# Side-chain preferences of a nanobody modelled against the anti-sigma F factor antagonist

Target, the anti-sigma F factor antagonist from Bacilli: MHFQLEMVTRETVVIRLFGELDHHAVEQIRAKISAAIFQGTVTTIIWNLEGLSFMDSSGVGLVLGRMRELEAVAGRTILLNPSPTMRKVFQFSGLGPWMMDATEEQAIDRVRGIVNG

Starting binder, a nanobody (VHH): QLQLQESGPGLVKPSETLSLTCTVSGGSITSDAYFWGWIRQPPGKGLEWIGHIYYFGNTYYNPSLENRVTISVDTSKNQFSLKLSSVTAADTAVYYCARVGIDAREGVTVDVRGQGTLVTVSS

The predicted pose of the binder on its target:
């Protein structure tokens, strides 16, 4: 399991997940992301899930916890390109409204308001 | 060591609201790894999942019940609750609270379950 963290705008991070997201990986990712949110630099997280093959409740907790941290700054969460299996996990976790099927570029454009006429 | 205990009225009149509380002891409701759920078993029937909640308030409900069900959390009391409105005799069941896991291979799983409490809907 590995991940990539990329600031794609001043305030938007893309987190790309690959493989199986277990408890150990969750702890590593949580520390990095929470620090960025607390420093006030991140208001939007795009989770690129295309490479993600497995997730349990601790992985769901990683996403939900960061969503709560972002609420303080009216931030946004996008769950990008979940597999059919991951879609069920997110539906059962109450995260259905945050799923999106799009390219990273399209998701970034949506966040920046380019499509809000 | 983690224990879940249901409490609430055992008798509810038709058209009223069924209200139950689950008290969590031996652990914290604010777990990142788990959800908190309600399940019921009507007489002579199998278990029916009602819904579950993450401690921040994110919920997922059984679609057949979602218009009548509310699950909520009180982290200060280490409790979560069920309200089921507009009950009928069909809602008579043993109600269980549970700590619930979710994963890609097994879906929704019960990790720890309470002993259950019978709720009868009767005039």
């Amino acid at each position: 399991m590995h991940f990539q963290l990329e600031m794609v705008t001043r305030e938007t991070v893309v987190i790309r997940l690959f493989g199986e997201l277990d408890h150990h990986a969750v702890e590593q990712i949580r520390a990095k992301i929470s620090a960025a949110i607390f420093q006030g630099t991140v208001t939007t997280i795009i989770w690129n899930l295309e490479g993600l093959s497995f997730m349990d409740s601790s992985g769901v907790g990683l996403v939900l916890g960061r969503m709560r941290e972002l609420e303080a700054v009216a931030g946004r969460t996008i769950l990008l390109n979940p597999s059919p299996t991951m879609r069920k996990v997110f539906q059962f976790s109450g995260l259905g409204p945050w799923m999106m099927d799009a390219t990273e570029e399209q998701a970034i454009d949506r966040v920046r308001g380019i499509v809000n006429g | 060591q983690l224990q879940l205990q249901e409490s609430g009225p055992g008798l509810v009149k038709p058209s009223e609201t069924l209200s139950l509380t689950c008290t969590v002891s031996g652990g914290s409701i604010t777990s990142d790894a788990y959800f908190w759920g309600w399940i019921r078993q009507p007489p002579g029937k199998g278990l029916e999942w009602i819904g579950h909640i993450y401690y921040f308030g994110n919920t997922y409900y059984n679609p057949s019940l979602e218009n009548r069900v509310t699950i909520s959390v009180d982290t200060s009391k280490n409790q979560f609750s069920l309200k089921l409105s507009s009950v009928t005799a069909a809602d008579t069941a043993v109600y269980y609270c549970a700590r619930v896991g979710i994963d890609a291979r097994e879906g929704v799983t019960v990790d720890v379950r309470g002993q259950g409490t019978l709720v009868t809907v009767s005039s």

The site is largely helical. In the starting complex, the binder's CDR1 reaches target S57 and V60, while CDR2 lies across target L64, R68 and F92. CDR3 pairs its backbone with target M55 and S57 and extends to target F54 and E20. Residues are numbered sequentially along each chain, not by an antibody scheme.

All structures and effects on binding described here come from computation rather than experiment. Each candidate is made from, and compared with, the best design so far, called the parent.

## Contacts in CDR3, CDR1 and CDR2

The first candidate carries I102P in CDR3, where the isoleucine hydrogen-bonds through its backbone to target S57 and rests against target F92. The swap is predicted to be strongly deleterious. The model cannot place this binder reliably. Proline lacks an amide hydrogen and restricts the backbone, so it probably disrupts a closely fitted segment.

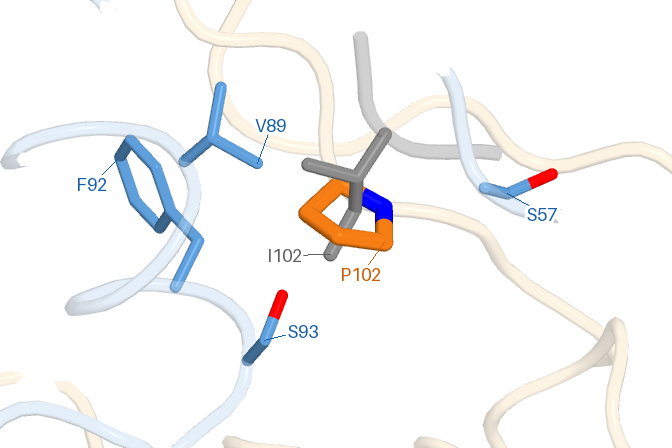
I102P near target S57, V89, F92 and S93, with the old side chain in gray, the new one in orange and target residues in blue. Only one of the repeated predictions is pictured each time, with dashes for its possible hydrogen bonds; a bond that most other predictions lack is treated as absent in the text.

In CDR1, A33D replaces an alanine whose backbone hydrogen-bonds to target S57. The predicted effect is positive, and this candidate becomes the parent. Binder D33 keeps that bond and adds hydrogen bonds to target H23 and S58, apparently engaging polar groups that a methyl side chain cannot use.

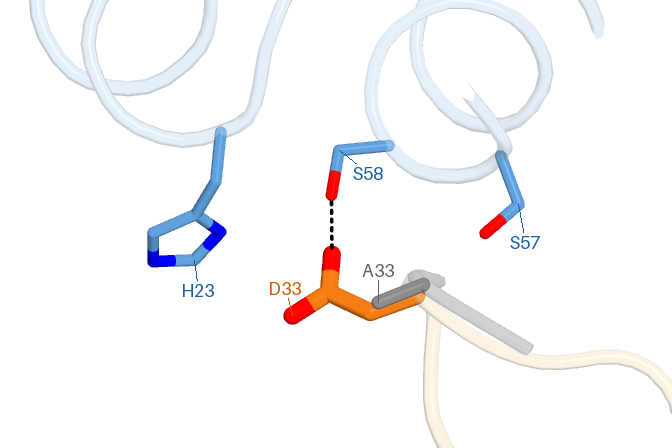
A33D beside target H23, S57 and S58.

N58F changes a CDR2 asparagine that lies against target L64. It is predicted to be beneficial and is carried forward. The new ring contacts target L64, M67, L95 and W98, a hydrophobic cluster that probably suits phenylalanine better than a small polar amide.

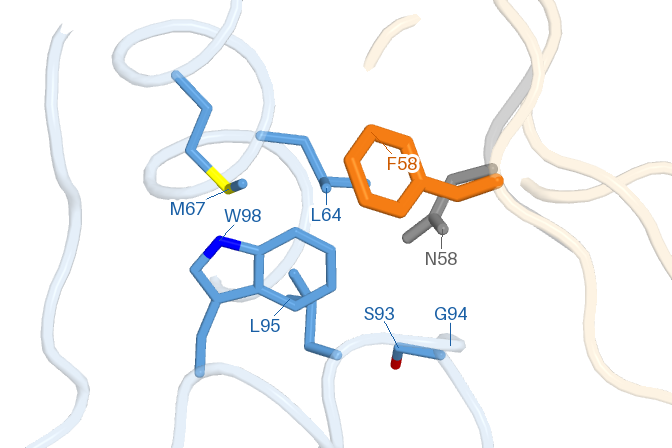
N58F with target L64, M67, L95 and W98.

F35L alters a CDR1 ring that contacts target S57, V60 and S93. By the model, this candidate is much less likely to bind. The leucine only grazes target S57, and binder Y60 loses its contact with target Q91. Hydrophobicity alone seems insufficient here, and the ring's size and flat shape may be needed to fill the space.

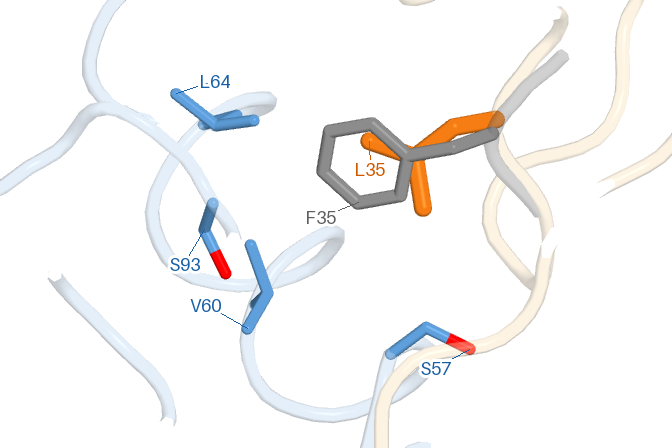
F35L with target S57, V60, L64 and S93.

I102R replaces the CDR3 isoleucine, which in this parent pairs its backbone with target S57 and touches target V89, F92 and S93. The predicted effect is strongly negative, and no reliable binding geometry emerges. A long, charged side chain probably fits poorly into this snug, largely nonpolar spot.

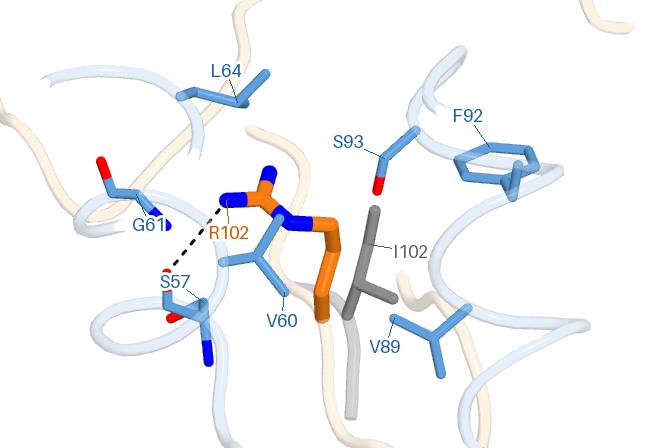
I102R among target S57, V60, L64, V89 and F92.

## The surfaces around target L64 and F54, and the loop edges

The next candidate combines Y54F in CDR2 with D103N in CDR3. Binder Y54 sits on target G61 and L64, and binder D103 on target F54 and D56. The pair is predicted to be beneficial, and both swaps enter the parent. The new residues keep the same partners, so the contacts do not explain the gain. Removing a hydroxyl from a nonpolar surface could help, as could removing a negative charge beside target D56, but neither swap is tested alone.

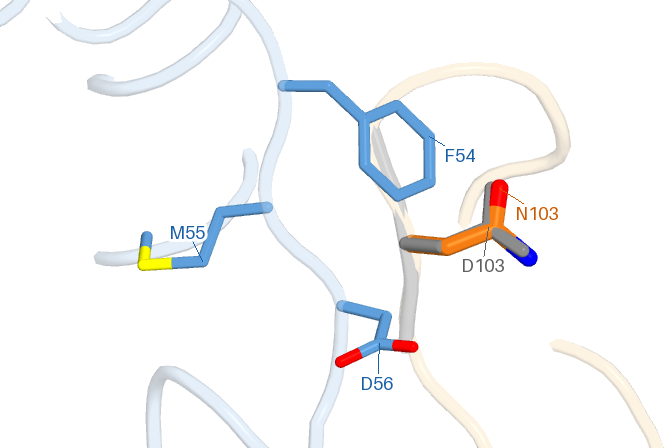
D103N next to target F54, M55 and D56.

T30S trims a CDR1 threonine that has no persistent contact with the target. It is predicted to be neutral, and the parent stands. Serine finds no partner either, consistent with a position outside the interface.

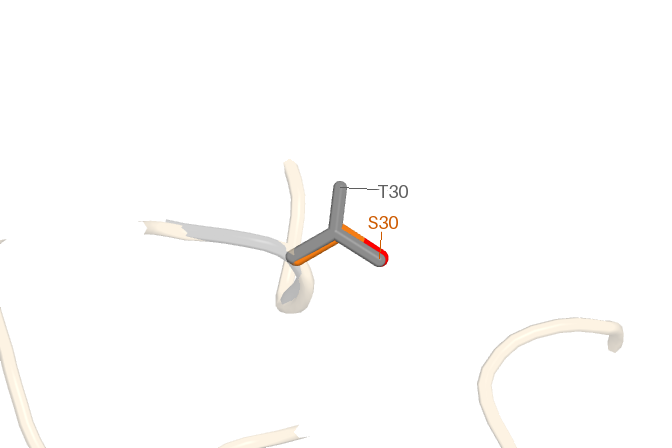
T30S, with no target residue near enough to draw.

R105K exchanges a CDR3 arginine that forms a salt bridge with target E20 and leans on target F54. The candidate is less likely to bind, by the model. Lysine loses the salt bridge and only brushes the target ring, although binder I102 gains contact with target S93. Since the charge is conserved, arginine's reach and flat guanidinium group are probably what matter.

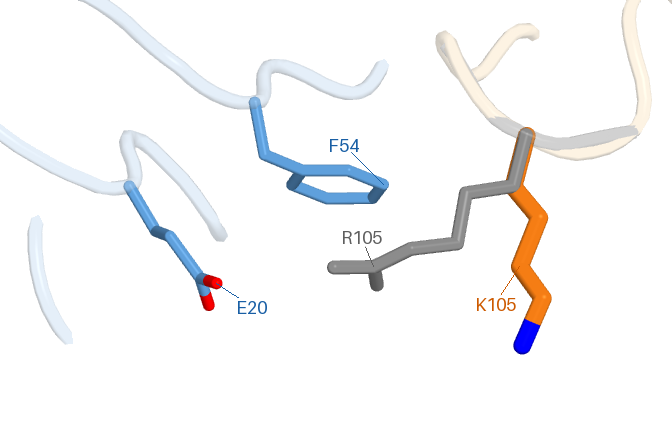
R105K beside target E20 and F54.

F58G removes the CDR2 ring that rests on target L64, M67, L95 and W98. The predicted effect is negative. Glycine makes only glancing contact with target L64, S93 and G94, and a salt bridge gained between binder D32 and target R30 does not make up the difference. Together with N58F, this suggests that covering the hydrophobic cluster is the main role of this position.

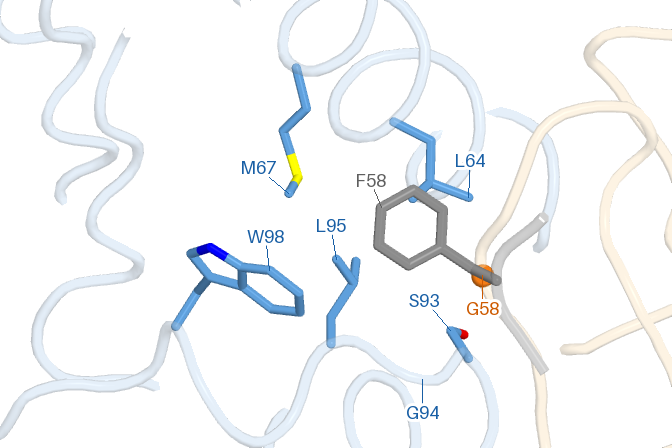
F58G with target L64, M67, G94, L95 and W98.

E106S replaces a CDR3 glutamate with no stable target partner. The model finds binding about as likely as before, so the swap is not retained. The serine also stays clear of the target, and an added contact between binder I102 and target S93 brings no evident advantage.

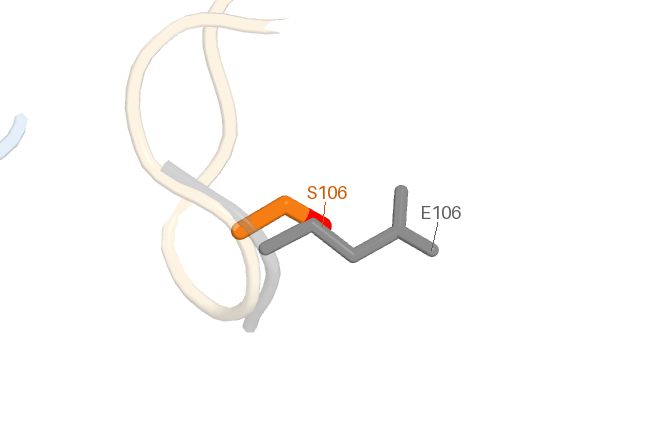
E106S, with no target residue within drawing distance.

Y55K changes a CDR2 tyrosine that only skims target R68. It is predicted to be deleterious. Lysine makes no lasting target contact, and losing so slight a touch hardly explains the result. A positive charge near target R68 may be unfavorable, or the tyrosine may help shape the loop.

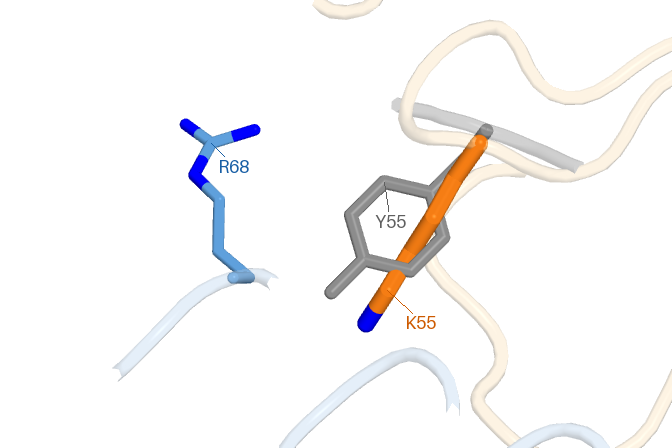
Y55K near target R68.

T30S and E106S are then combined, at positions where neither original residue steadily engages the target. The pair is predicted to be neutral, leaving the parent unchanged. Neither serine gains a partner, and binder I102 again picks up target S93. This agrees with the single swaps and suggests that both positions are peripheral.

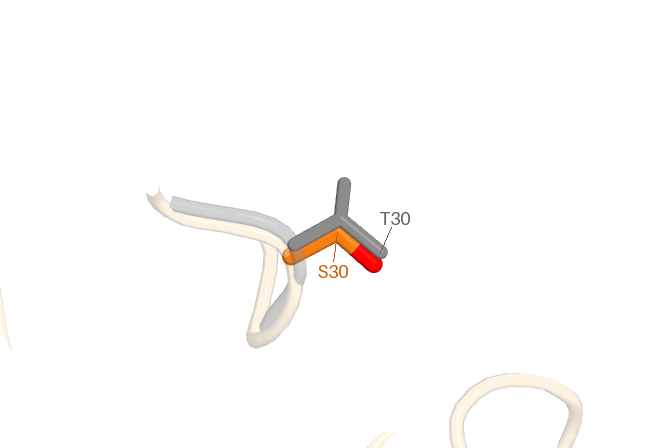
T30S in the paired candidate, with no target residue close enough to show.

V100I enlarges a CDR3 valine that lacks consistent target contact. The predicted effect is negligible, and valine stays. Isoleucine does not engage the target either, but other contacts shift: binder F35 trades target S57 for L64, binder F58 trades target M67 for G94, and binder Y60 gains target S93. These changes may roughly cancel.

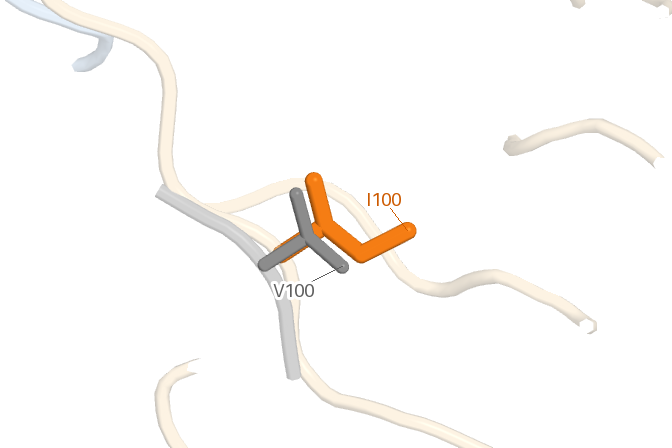
V100I, with no target residue close enough to appear.

## Target S57 to R68 and the flanking contacts

F54L replaces the binder's CDR2 ring that covers target G61 and L64. The swap is predicted to be strongly deleterious. Leucine keeps target L64 but loses G61. Binder F58 also loses target M67, while binder F35 and Y60 gain target L64 and G94, respectively. Glycine leaves an open patch on a helix, which a flat ring probably covers better than a branched side chain does.

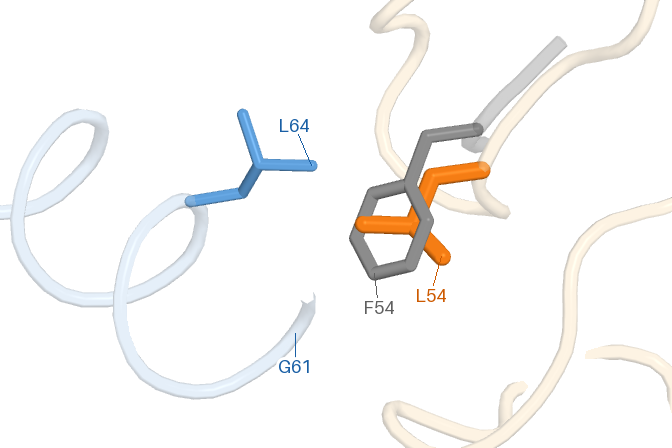
Binder swap F54L over target G61 and L64.

D33S changes the CDR1 aspartate that hydrogen-bonds to target H23 and S58 and, through its backbone, to target S57. It is predicted to be neutral, and the parent keeps aspartate. Serine loses the bond to target H23 but preserves those to S57 and S58, and also sits against S58. The bond to target S58, shared by aspartate and serine but absent with alanine, may therefore matter more than the charge.

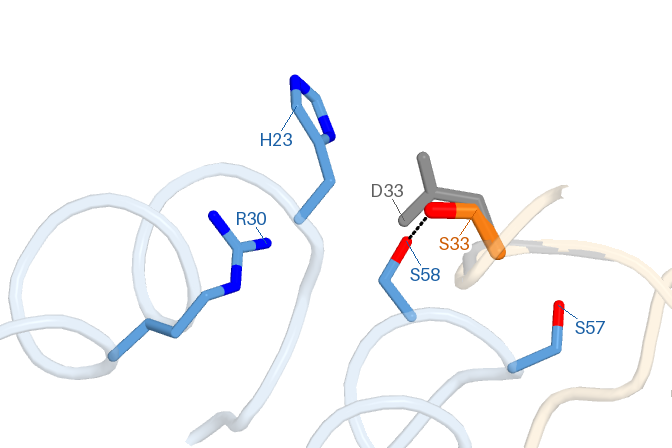
D33S with target H23, R30, S57 and S58.

I102Y puts a ring in place of the isoleucine that contacts target V89 and F92 and pairs its backbone with target S57. By the model, binding becomes far less likely. Tyrosine retains those interactions and adds packing against target S57 and S93. However, binder F35 loses those same serines and binder F58 loses target M67, while these rings and binder Y60 find other partners. The extra bulk seems to displace neighbors, which, like the proline and arginine results, points to a tight fit around isoleucine.

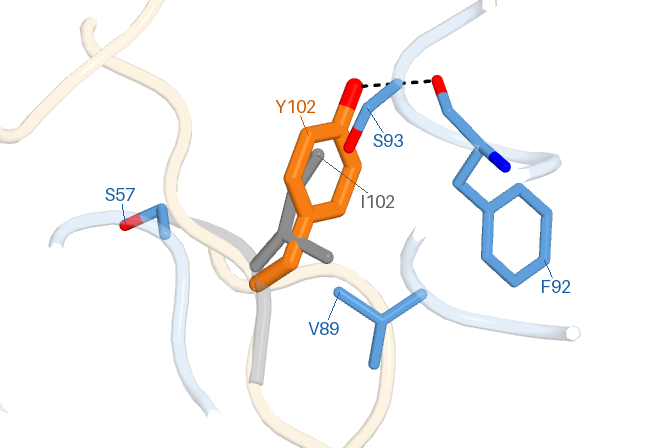
I102Y against target S57, V89, F92 and S93.

Y55T and R105K together replace the tyrosine that grazes target R68 and the arginine that engages target E20 and F54. The predicted effect is strongly negative. Threonine has no stable partner, and lysine touches target F54 without the salt bridge. Binder F56 also loses target L64, and binder F58 loses target L95. The penalty exceeds that of R105K alone, consistent with binder Y55 supporting the CDR2 loop, although Y55T is not tested separately.

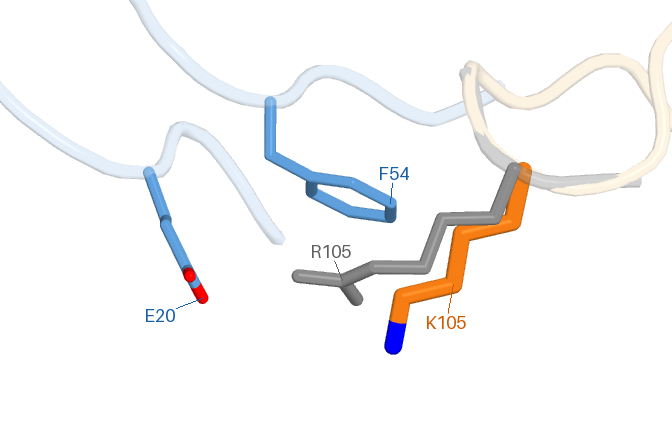
R105K in the paired candidate, with target E20 and F54.

T59D and Y60S alter adjacent CDR2 residues, a threonine that brushes target G94 and a tyrosine that lies on target Q91 and F92. The combination is predicted to be neutral and is not adopted. Aspartate still brushes target G94, while serine makes only light contact with target Q91, F92 and G94. The tyrosine's packing may be dispensable, unless the two swaps offset each other.

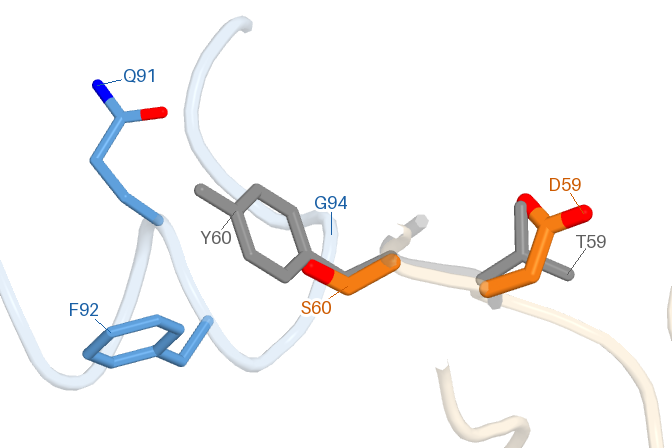
T59D and Y60S near target Q91, F92 and G94.

## The whole interface

The best design carries A33D, Y54F, N58F and D103N, and by the model it is far more likely to bind than the starting nanobody.

Its sequence: QLQLQESGPGLVKPSETLSLTCTVSGGSITSDDYFWGWIRQPPGKGLEWIGHIFYFGFTYYNPSLENRVTISVDTSKNQFSLKLSSVTAADTAVYYCARVGINAREGVTVDVRGQGTLVTVSS

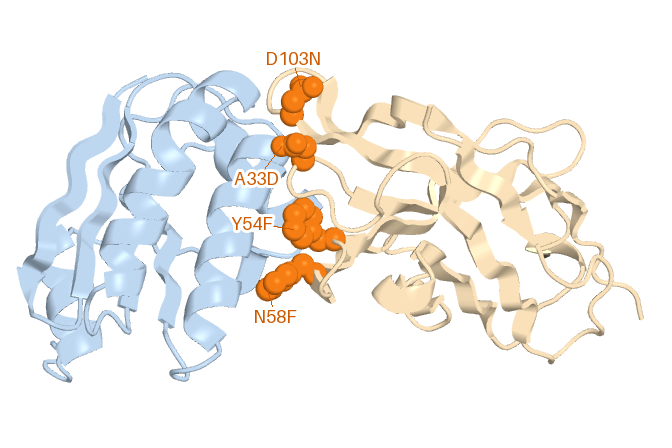
The final complex, with the target in pale blue, the binder in pale orange and side chains that differ from the start as orange spheres.

The predictions favor aromatic rings on the target's helical face: binder F35 against target V60 and S93, binder F54 over target G61 and L64, and binder F58 on target L64, M67, L95 and W98. In CDR3, they favor isoleucine at 102, with its backbone paired to target S57, and arginine at 105 to reach target E20. Binder position 33 suits a small hydrogen-bonding residue, aspartate or serine, facing target S58. Asparagine at binder 103 is supported only in combination with Y54F. Binder H52, F56, A104 and V108 also contact the target, but their preferences are untested.

The predictions disfavor leucine at binder 35 or 54, glycine at 58, lysine at 105, and proline, arginine or tyrosine at 102. They also favor keeping binder Y55, despite its slight contact. The swaps tried at binder 30, 100 and 106, and jointly at 59 and 60, are tolerated but offer no predicted gain.